The target is SH3 domain-binding glutamic acid-rich-like protein 3 isoform X2, from Elasmobranchii.

Target sequence, possibly a single domain: MCPLSLSLSPSPHSWLVKSQQSEVTRVMDSKGIKYEMIDIAQNNSLKEEMRTKSGNPNALPPQIFNGEQHCGGYEDFVEAVETSDVRKFLKLD

Starting nanobody binder, numbered sequentially along the chain: QVQLVESGGGLVQAGGSLRLSCAASGFTSGVLTLYWYRQAPGKEREWVAAISRSGGITEYADSVKGRFTISRDNAKNTVYLQMNSLKPEDTAVYYCYVEKGGSYWGQGTQVTVSA

Predicted structure:
């Protein structure tokens, strides 16, 4: 089973990005869902990998993956939380 | 099905104002983070402004700060871009954009600022 990963920028200049990333991590932590953080600010290859794996050349963090599979971005995550479908969204079941 | 429809573009003299609207529909559970982009002839599409779901966080490109204001009316599921002190370099097709399970762009609205 591939581990979950969350592509993000831990110290973003954007308040919007910071707010979205914090919401995702806080919810994941509160639900006891384990994940690995991938810091895309470390180098451009990690940012380009996030965009390639998400299929969106304009993708912004946060982006959520299960192994090589793209689960979705912030808006998809919020919808999954609102509909109580988080485990399905994360491809865990 | 998600749909984005821009309106409010037109021809205006430098120093003038326009208000763009982006009406969103087809969302299951409310409003989304929404972005305005623009594309001038011969240039890449560039980000202009963004607004959070609640409207509590707004951000602007440096080139438009102090002149443009993004806002939203969530009862109408509509986001606005108020453009003041317009310059000829603001001439572009303006697009609204959301990301939810994919990329969704409106068809765009032309803004032309004459000298």
């Amino acid at each position: 089973m591939c581990p979950l990963s969350l592509s993000l920028s831990p110290s973003p200049h954007s308040w919007l990005v910071k707010s979205q990333q914090s919401e995702v991590t806080r919810v994941m932590d509160s639900k006891g869902i384990k994940y690995e953080m991938i810091d895309i600010a470390q180098n451009n290859s990690l940012k380009e990998e996030m965009r390639t794996k998400s299929g969106n050349p304009n993708a912004l963090p946060p982006q959520i993956f299960n192994g090589e599979q793209h689960c979705g971005g912030y808006e998809d995550f919020v919808e999954a939380v609102e509909t109580s479908d988080v485990r399905k969204f994360l491809k865990l079941d | 099905q998600v749909q984005l429809v821009e309106s409010g573009g037109g021809l205006v003299q430098a120093g003038g104002s326009l208000r763009l609207s982006c009406a969103a529909s087809g969302f299951t559970s409310g409003v989304l983070t929404l972005y305005w982009y623009r594309q001038a002839p011969g240039k890449e599409r560039e980000w202009v402004a963004a607004i959070s779901r609640s409207g509590g966080i707004t951000e602007y490109a440096d080139s438009v700060k102090g002149r443009f204001t993004i806002s939203r009316d969530n009862a109408k599921n509509t986001v606005y871009l108020q453009m003041n002190s317009l310059k000829p370099e603001d001439t572009a097709v303006y697009y609204c954009y959301v990301e939810k399970g994919g990329s969704y762009w409106g068809q765009g609205t032309q803004v032309t600022v004459s000298a």

All structures and binding outcomes here are computed, not measured.

## Candidate 1

The binder's replacements are Tyr35 to Arg and Arg53 to Tyr. Tyr35 rests against target Leu16 and Leu60, while Arg53 lies on target Tyr74 and Val78 and forms salt bridges with Glu75 and Glu82. With this pair, the binder is expected to bind less tightly than the starting design, which remains the reference. Arg35 keeps only Leu60 and Tyr53 has no stable partner, so either loss could be responsible.

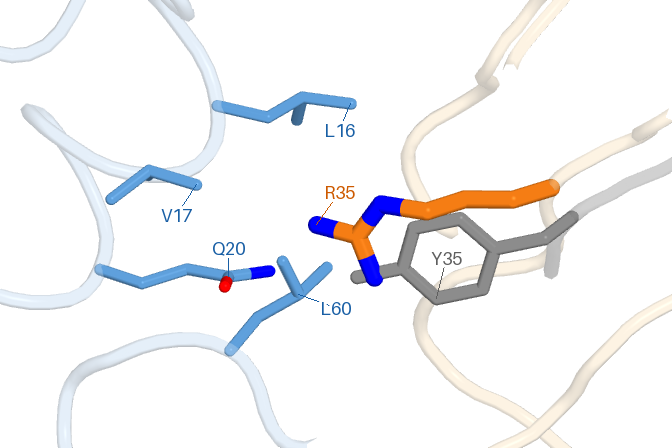
Tyr35 to Arg beside target Leu16 and Leu60, with the old side chain gray, the new one orange and target residues blue. The close-ups each come from a single predicted structure, whose polar contacts are dashed; the text goes by what most predictions agree on, which may be fewer bonds.

## Candidate 2

Binder Tyr97 to Leu replaces a side chain that hydrogen-bonds to target Asn56. Here the replacement lowers predicted binding. Leu97 makes no lasting contact, and binder Glu99 loses its bond to target Gln63. Tyrosine's reach and hydroxyl probably both suit this polar loop.

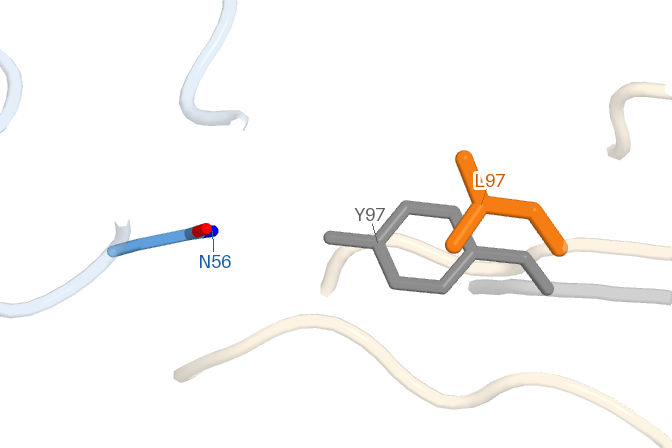
Tyr97 to Leu beside target Asn56.

## Candidate 3

Binder Tyr35 to Arg, at the two target leucines, is paired with Glu59 to Phe. Glu59 hydrogen-bonds to target Ser14 and the Trp15 backbone. Predicted affinity turns out lower. Arg35 again loses target Leu16, while Phe59 touches target His13 and Ser14 but cannot supply glutamate's hydrogen bonds. Both changes may contribute.

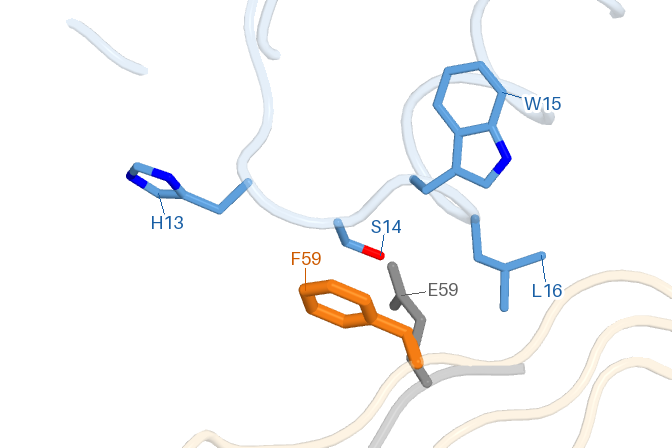
Glu59 to Phe near target His13, Ser14 and Trp15.

## Candidate 4

The binder takes Gly56 to Asp and Gly101 to Lys. Gly56 has no regular partner, and the Gly101 backbone bonds to target Asp76. Computed binding moves upward, making this the reference. Asp56 stays free, Lys101 keeps the backbone bond despite nearing target Lys91, and binder Glu99 gains a bond to the target Leu60 backbone. Lysine may suit the acidic surface nearby, but neither replacement is tested alone.

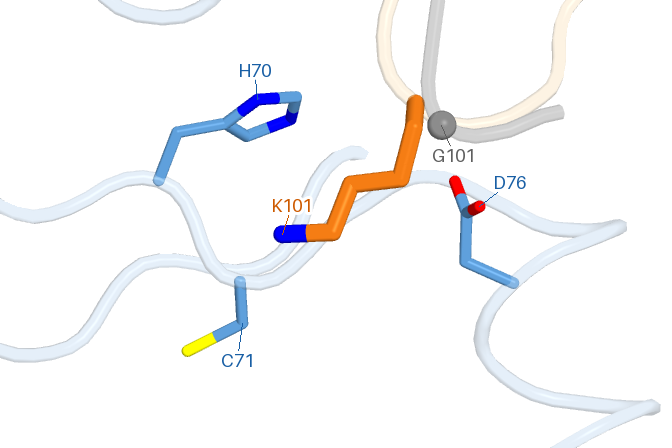
Gly101 to Lys near target His70, Cys71 and Asp76.

## Candidate 5

Binder Thr33 to Gly accompanies Tyr35 to Asn. Both original residues touch target Leu16; Thr33 also hydrogen-bonds to Gln20 and Glu75, and Tyr35 covers Leu60. Modelled engagement of the target wanes sharply. Only the backbone bond from Gly33 to target Glu75 survives at these positions, suggesting that the smaller residues leave this patch unfilled.

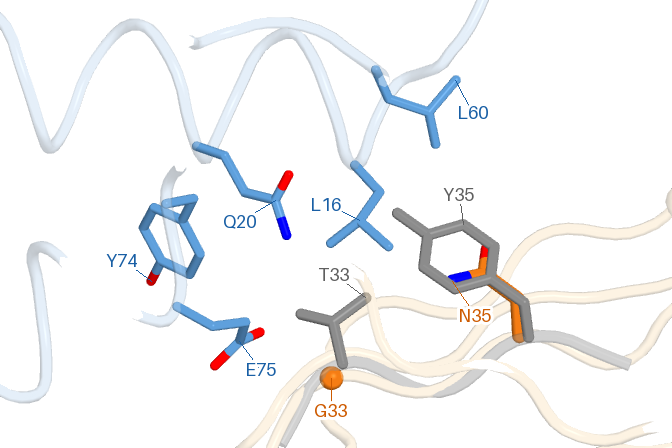
Thr33 to Gly and Tyr35 to Asn near target Leu16, Gln20, Leu60 and Glu75.

## Candidate 6

The binder replacements are Leu32 to Met, Tyr35 to Trp, Arg53 to Asp and Tyr97 to Trp. The originals meet target Glu75, the leucine pair, the Tyr74 to Glu82 helix and Asn56, respectively. With these, the binder is expected to bind far less tightly. Met32 and Trp35 keep their partners, and Trp97 trades its hydrogen bond for packing against target Asn58 and Leu60. Asp53 loses the helix, plausibly repelled by its glutamates.

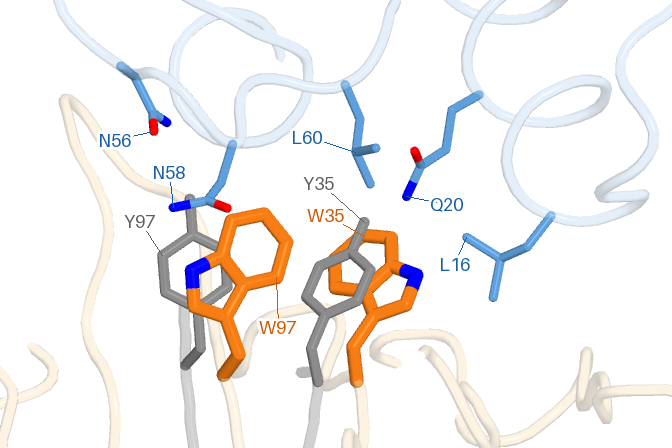
Tyr35 to Trp and Tyr97 to Trp near target Leu16, Asn56, Asn58 and Leu60.

## Candidate 7

This binder combines Ser29 to Lys, Leu32 to Arg, Tyr35 to Arg and Glu99 to Asp. On the target, Ser29 grazes Glu82, Leu32 touches Glu75, Tyr35 covers both leucines, and Glu99 bonds to Gln63 and the Leu60 backbone. Here predicted binding holds about steady, and the reference stays.

Asp99 keeps both bonds, and binder Arg32 and Lys100 gain salt bridges to target Glu82 and Asp76, respectively. However, Arg35 loses target Leu16, and binder Arg53 loses target Tyr74 and its Glu75 bridge. Gains and losses may cancel.

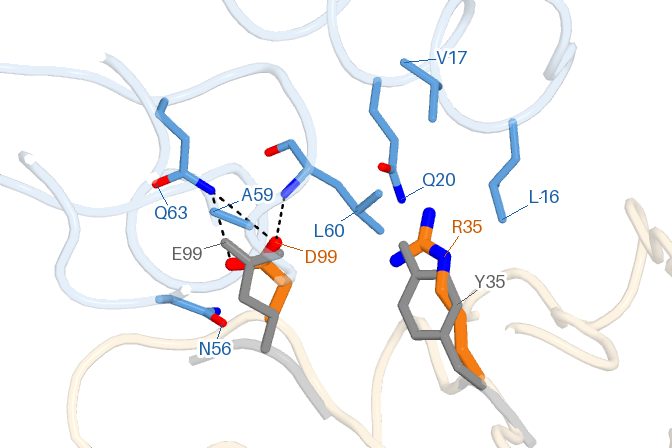
Glu99 to Asp and Tyr35 to Arg near target Leu16, Leu60 and Gln63.

## Candidate 8

Binder Ser29 to Asp and Arg53 to Glu both fall near target Glu82, which Ser29 brushes and Arg53 bridges. Predicted affinity turns out much lower. The binder cannot be placed reliably, so its contacts are unknown, but repulsion between the new carboxylates and the acidic helix is a reasonable inference.

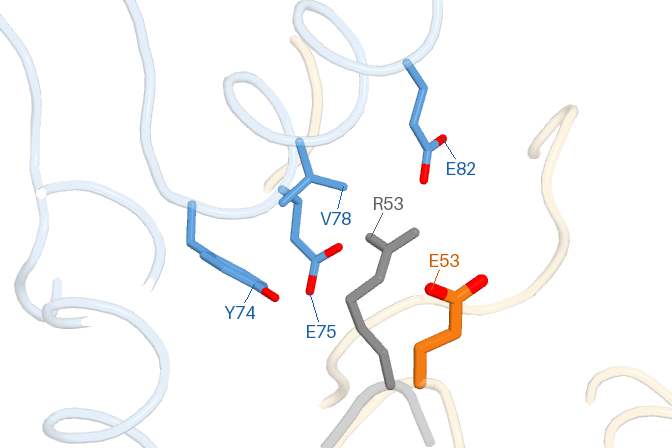
Arg53 to Glu near target Glu75 and Glu82.

## Candidate 9

Binder Arg53 to Lys comes with Glu59 to Gln. Arg53 holds the acidic helix, and Glu59 bonds to target Ser14 and the Trp15 and Leu16 backbone. Computed binding moves steeply downward. Lys53 retains both salt bridges but loses target Tyr74 and Val78. Gln59 drops its bond to target Leu16, and binder Thr33 also leaves that leucine. Charge alone may be insufficient at position 53, though Gln59 could share the cost.

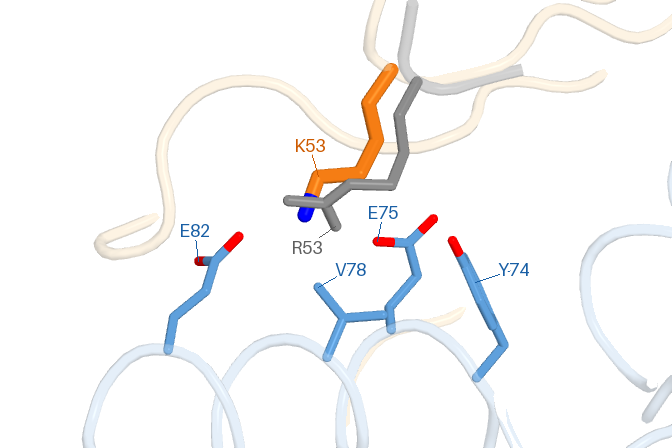
Arg53 to Lys near target Tyr74, Glu75, Val78 and Glu82.

## Candidate 10

Binder Ser103 to Tyr changes a residue that only skims target Asn56 in the reference. Modelled engagement intensifies, and this candidate becomes the reference. Tyr103 lies against target Asn56 and Pro57, probably covering surface that serine cannot reach. Among other shifts, binder Lys101 gains a salt bridge to target Glu79, while binder Thr28 loses its bond there.

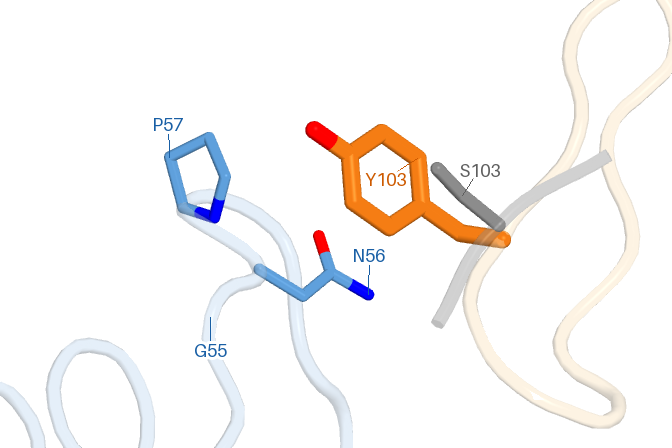
Ser103 to Tyr beside target Gly55, Asn56 and Pro57.

## Candidate 11

The binder takes Val31 to Asn, Leu34 to Val, Glu99 to Asp and Gly102 to Thr. Val31 grazes target Glu75, Leu34 and Gly102 lack stable partners, and Glu99 bonds to target Asn56, Gln63 and the Leu60 backbone. With these replacements, the binder is expected to bind more tightly, and all four enter the reference.

Asp99 keeps Gln63 and Leu60, while the other three make no lasting contact. Binder Tyr97 gains target Asn58 and Arg53 gains target Val78, although some contacts with target Glu75 and Glu79 go. The loops may settle differently, but no single cause can be assigned.

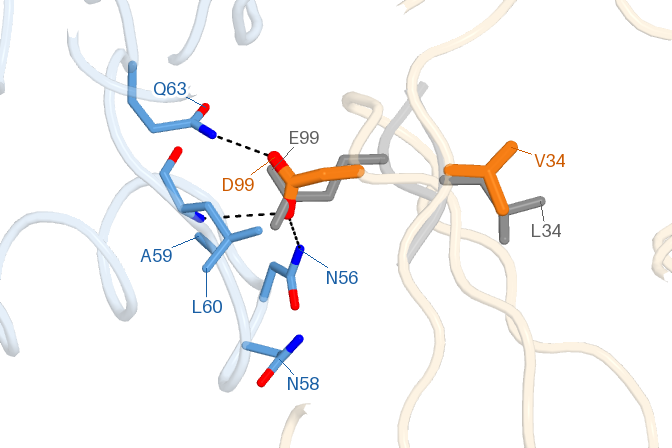
Glu99 to Asp and Leu34 to Val with target Asn56, Asn58, Leu60 and Gln63.

## Candidate 12

Binder Thr33 to Leu joins Tyr103 to His. Thr33 hydrogen-bonds to target Gln20 and Glu75, and Tyr103 rests on target Asn56. Here the pair greatly lowers predicted binding. His103 adds hydrogen bonds, but Leu33 loses both made by threonine's side chain, and other binder residues shed contacts with target Leu16, Asn58 and Tyr74. A bulkier residue without a hydroxyl may unseat its neighbors.

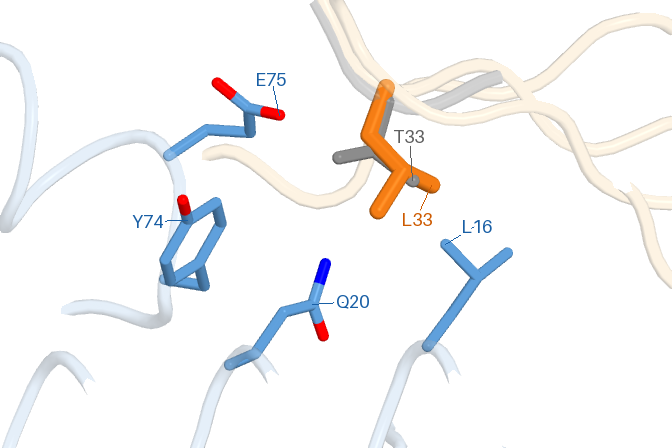
Thr33 to Leu near target Gln20 and Glu75.

## Candidate 13

The binder replacements are Ser52 to Met, Arg53 to His, Tyr97 to Ser and Tyr103 to His. Ser52 brushes target Leu16, Arg53 grips the acidic helix, and both tyrosines meet the target's Asn56 loop. Predicted affinity turns out far lower. No dependable complex emerges, perhaps because the holds on helix and loop weaken together.

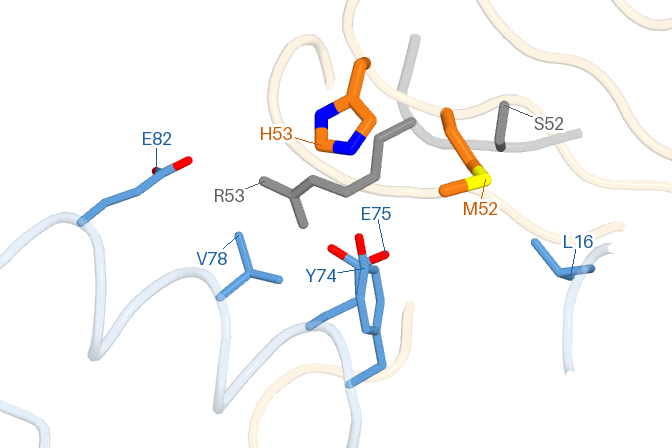
Arg53 to His and Ser52 to Met near target Leu16, Glu75 and Glu82.

## Candidate 14

Binder Ser29 to Thr alters a residue that now hydrogen-bonds to target Glu82. Computed binding shows no clear movement, and the reference keeps serine. Thr29 has no stable contact, which suggests that this bond contributes little.

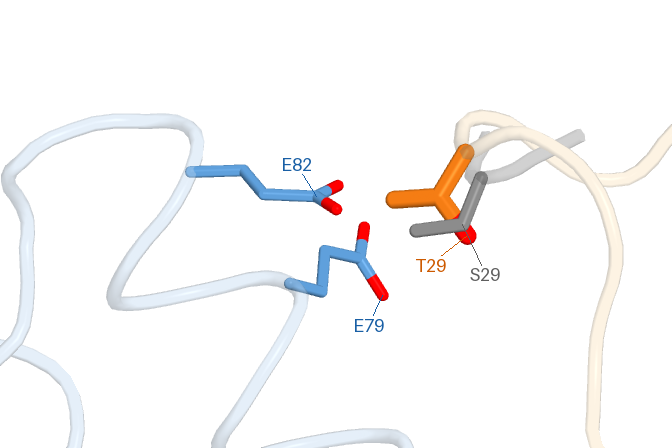
Ser29 to Thr near target Glu79 and Glu82.

## Candidate 15

This binder carries Tyr35 to Leu, Ser52 to Met, Arg53 to Asn and Ile57 to Met. Arg53 holds the acidic helix, and the others gather around target Leu16, with Ile57 also touching target Trp15. Modelled engagement wanes markedly. The bound arrangement is uncertain, but losing arginine's charge while reshaping the hydrophobic contacts is a plausible cause.

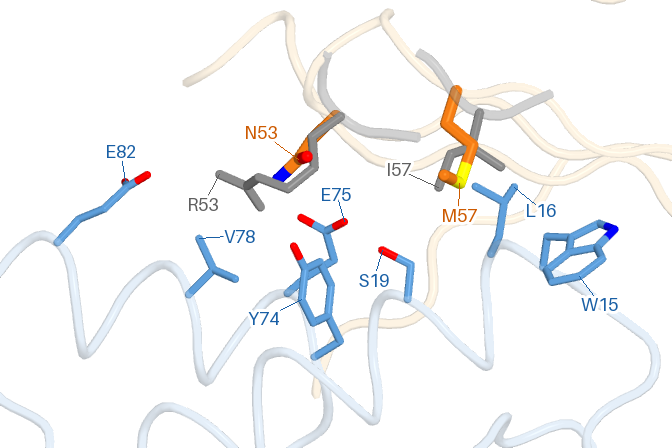
Arg53 to Asn and Ile57 to Met near target Trp15, Leu16, Glu75 and Glu82.

## Candidate 16

The binder takes Thr28 to Phe, Asp99 to Tyr, Lys101 to Met and Tyr103 to Trp. On the target, Thr28 grazes Glu79, Asp99 bonds to Leu60 and Gln63, Lys101 bonds to His70 and Asp76, and Tyr103 touches Asn56. With this set, the binder is expected to bind much less tightly. There are no trustworthy contacts to explain why, though the larger rings may crowd the interface.

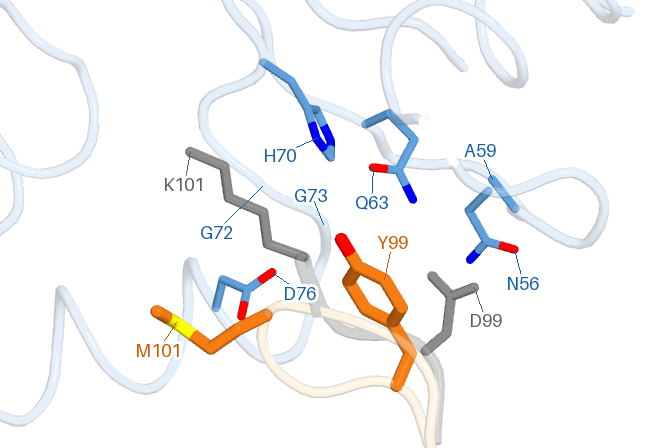
Asp99 to Tyr and Lys101 to Met near target Gln63, His70 and Asp76.

## Candidate 17

Binder Ser29 to Ala accompanies Glu59 to Ser. Ser29 bonds to target Glu82, and Glu59 to target Ser14, Trp15 and Leu16. Here the pair lowers predicted binding. Ala29 has no partner, Ser59 reaches only Ser14, and other contacts with target Leu16 and Asn58 thin out. Since candidate 14 tolerates losing the Ser29 bond, position 59 is the likelier cause.

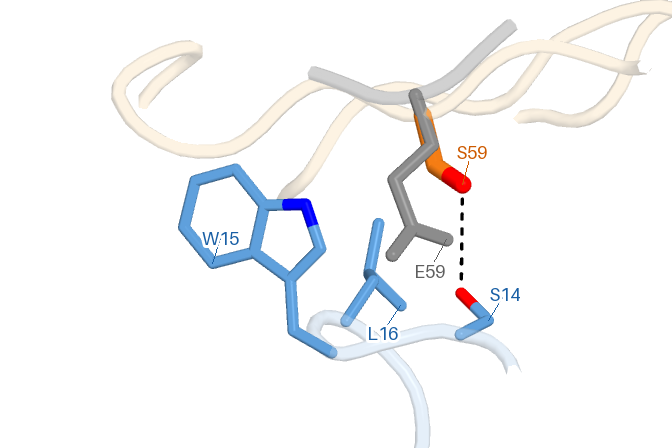
Glu59 to Ser beside target Ser14, Trp15 and Leu16.

## Candidate 18

Binder Arg53 to Ser is paired with Tyr97 to Asn. Arg53 spans the acidic helix, while Tyr97 meets target Asn56, Asn58 and Leu60. Predicted affinity turns out much lower. No binding orientation is convincing, and both new side chains are probably too short to reach the old partners.

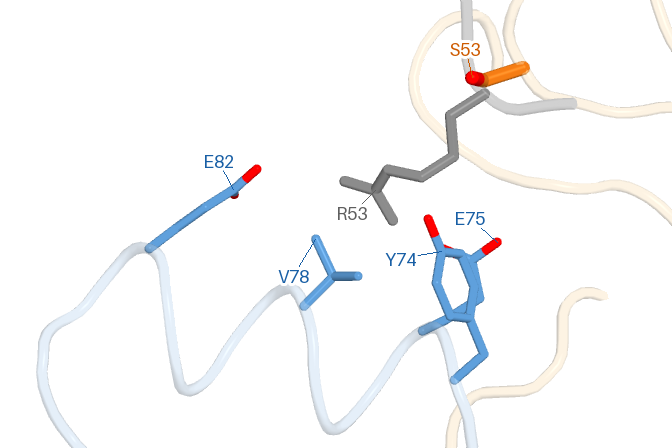
Arg53 to Ser near target Tyr74, Glu75, Val78 and Glu82.

## Candidate 19

The binder replacements are Leu32 to Ser, Tyr35 to Pro, Tyr97 to Gln and Lys101 to Gly. The originals contact target Glu75, the leucine pair, the Asn56 loop, and His70 with Asp76, respectively. Modelled engagement falls steeply. The binder's placement is unresolved; stripping so much side-chain surface is probably costly, and proline may also distort its strand.

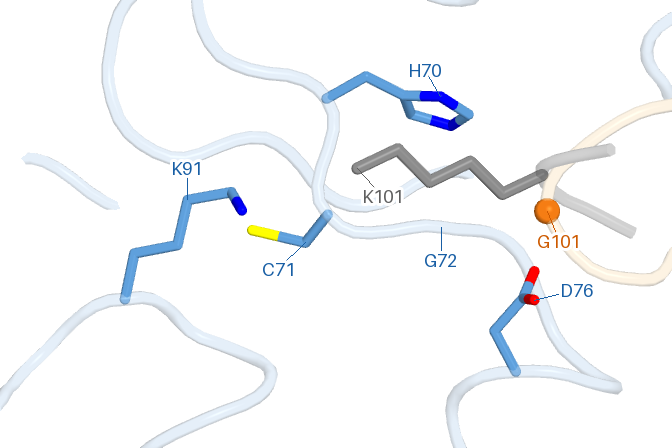
Lys101 to Gly, overlaid on the reference pose, near target His70, Asp76 and Lys91.

## What the target wants from a binder

Candidate 11 is the best design, with a confidently modelled interface and far better predicted binding than the start. It carries Val31 to Asn, Leu34 to Val, Gly56 to Asp, Glu99 to Asp, Gly101 to Lys, Gly102 to Thr and Ser103 to Tyr.

Final sequence: QVQLVESGGGLVQAGGSLRLSCAASGFTSGNLTVYWYRQAPGKEREWVAAISRSGDITEYADSVKGRFTISRDNAKNTVYLQMNSLKPEDTAVYYCYVDKKTYYWGQGTQVTVSA

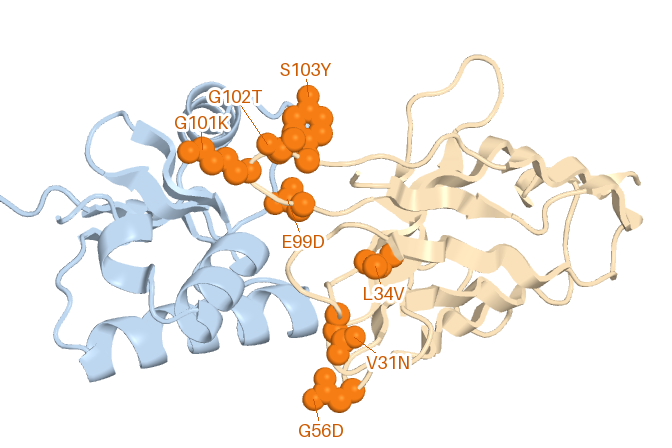
The final complex, with the target pale blue, the binder pale orange and side chains that differ from the start as orange spheres.

At the target's acidic helix, the predictions favor binder Arg53, which combines salt bridges with packing, and a small hydroxyl-bearing Thr33. Around target Leu16, they favor the hydrophobic surfaces of binder Tyr35 and Ile57, with a long, acidic Glu59 reaching the target backbone. These preferences are inferred from contacts and combined replacements.

At the target's Asn56 loop, single replacements support tyrosine at binder positions 97 and 103. Nearby, either acid at binder position 99 bonds to target Gln63, while binder Lys100 pairs with target Asp76 and Glu79.

The predictions argue against acidic or uncharged residues at binder position 53, loss of the hydroxyl at 33, and shorter side chains at 35, 59 or 97.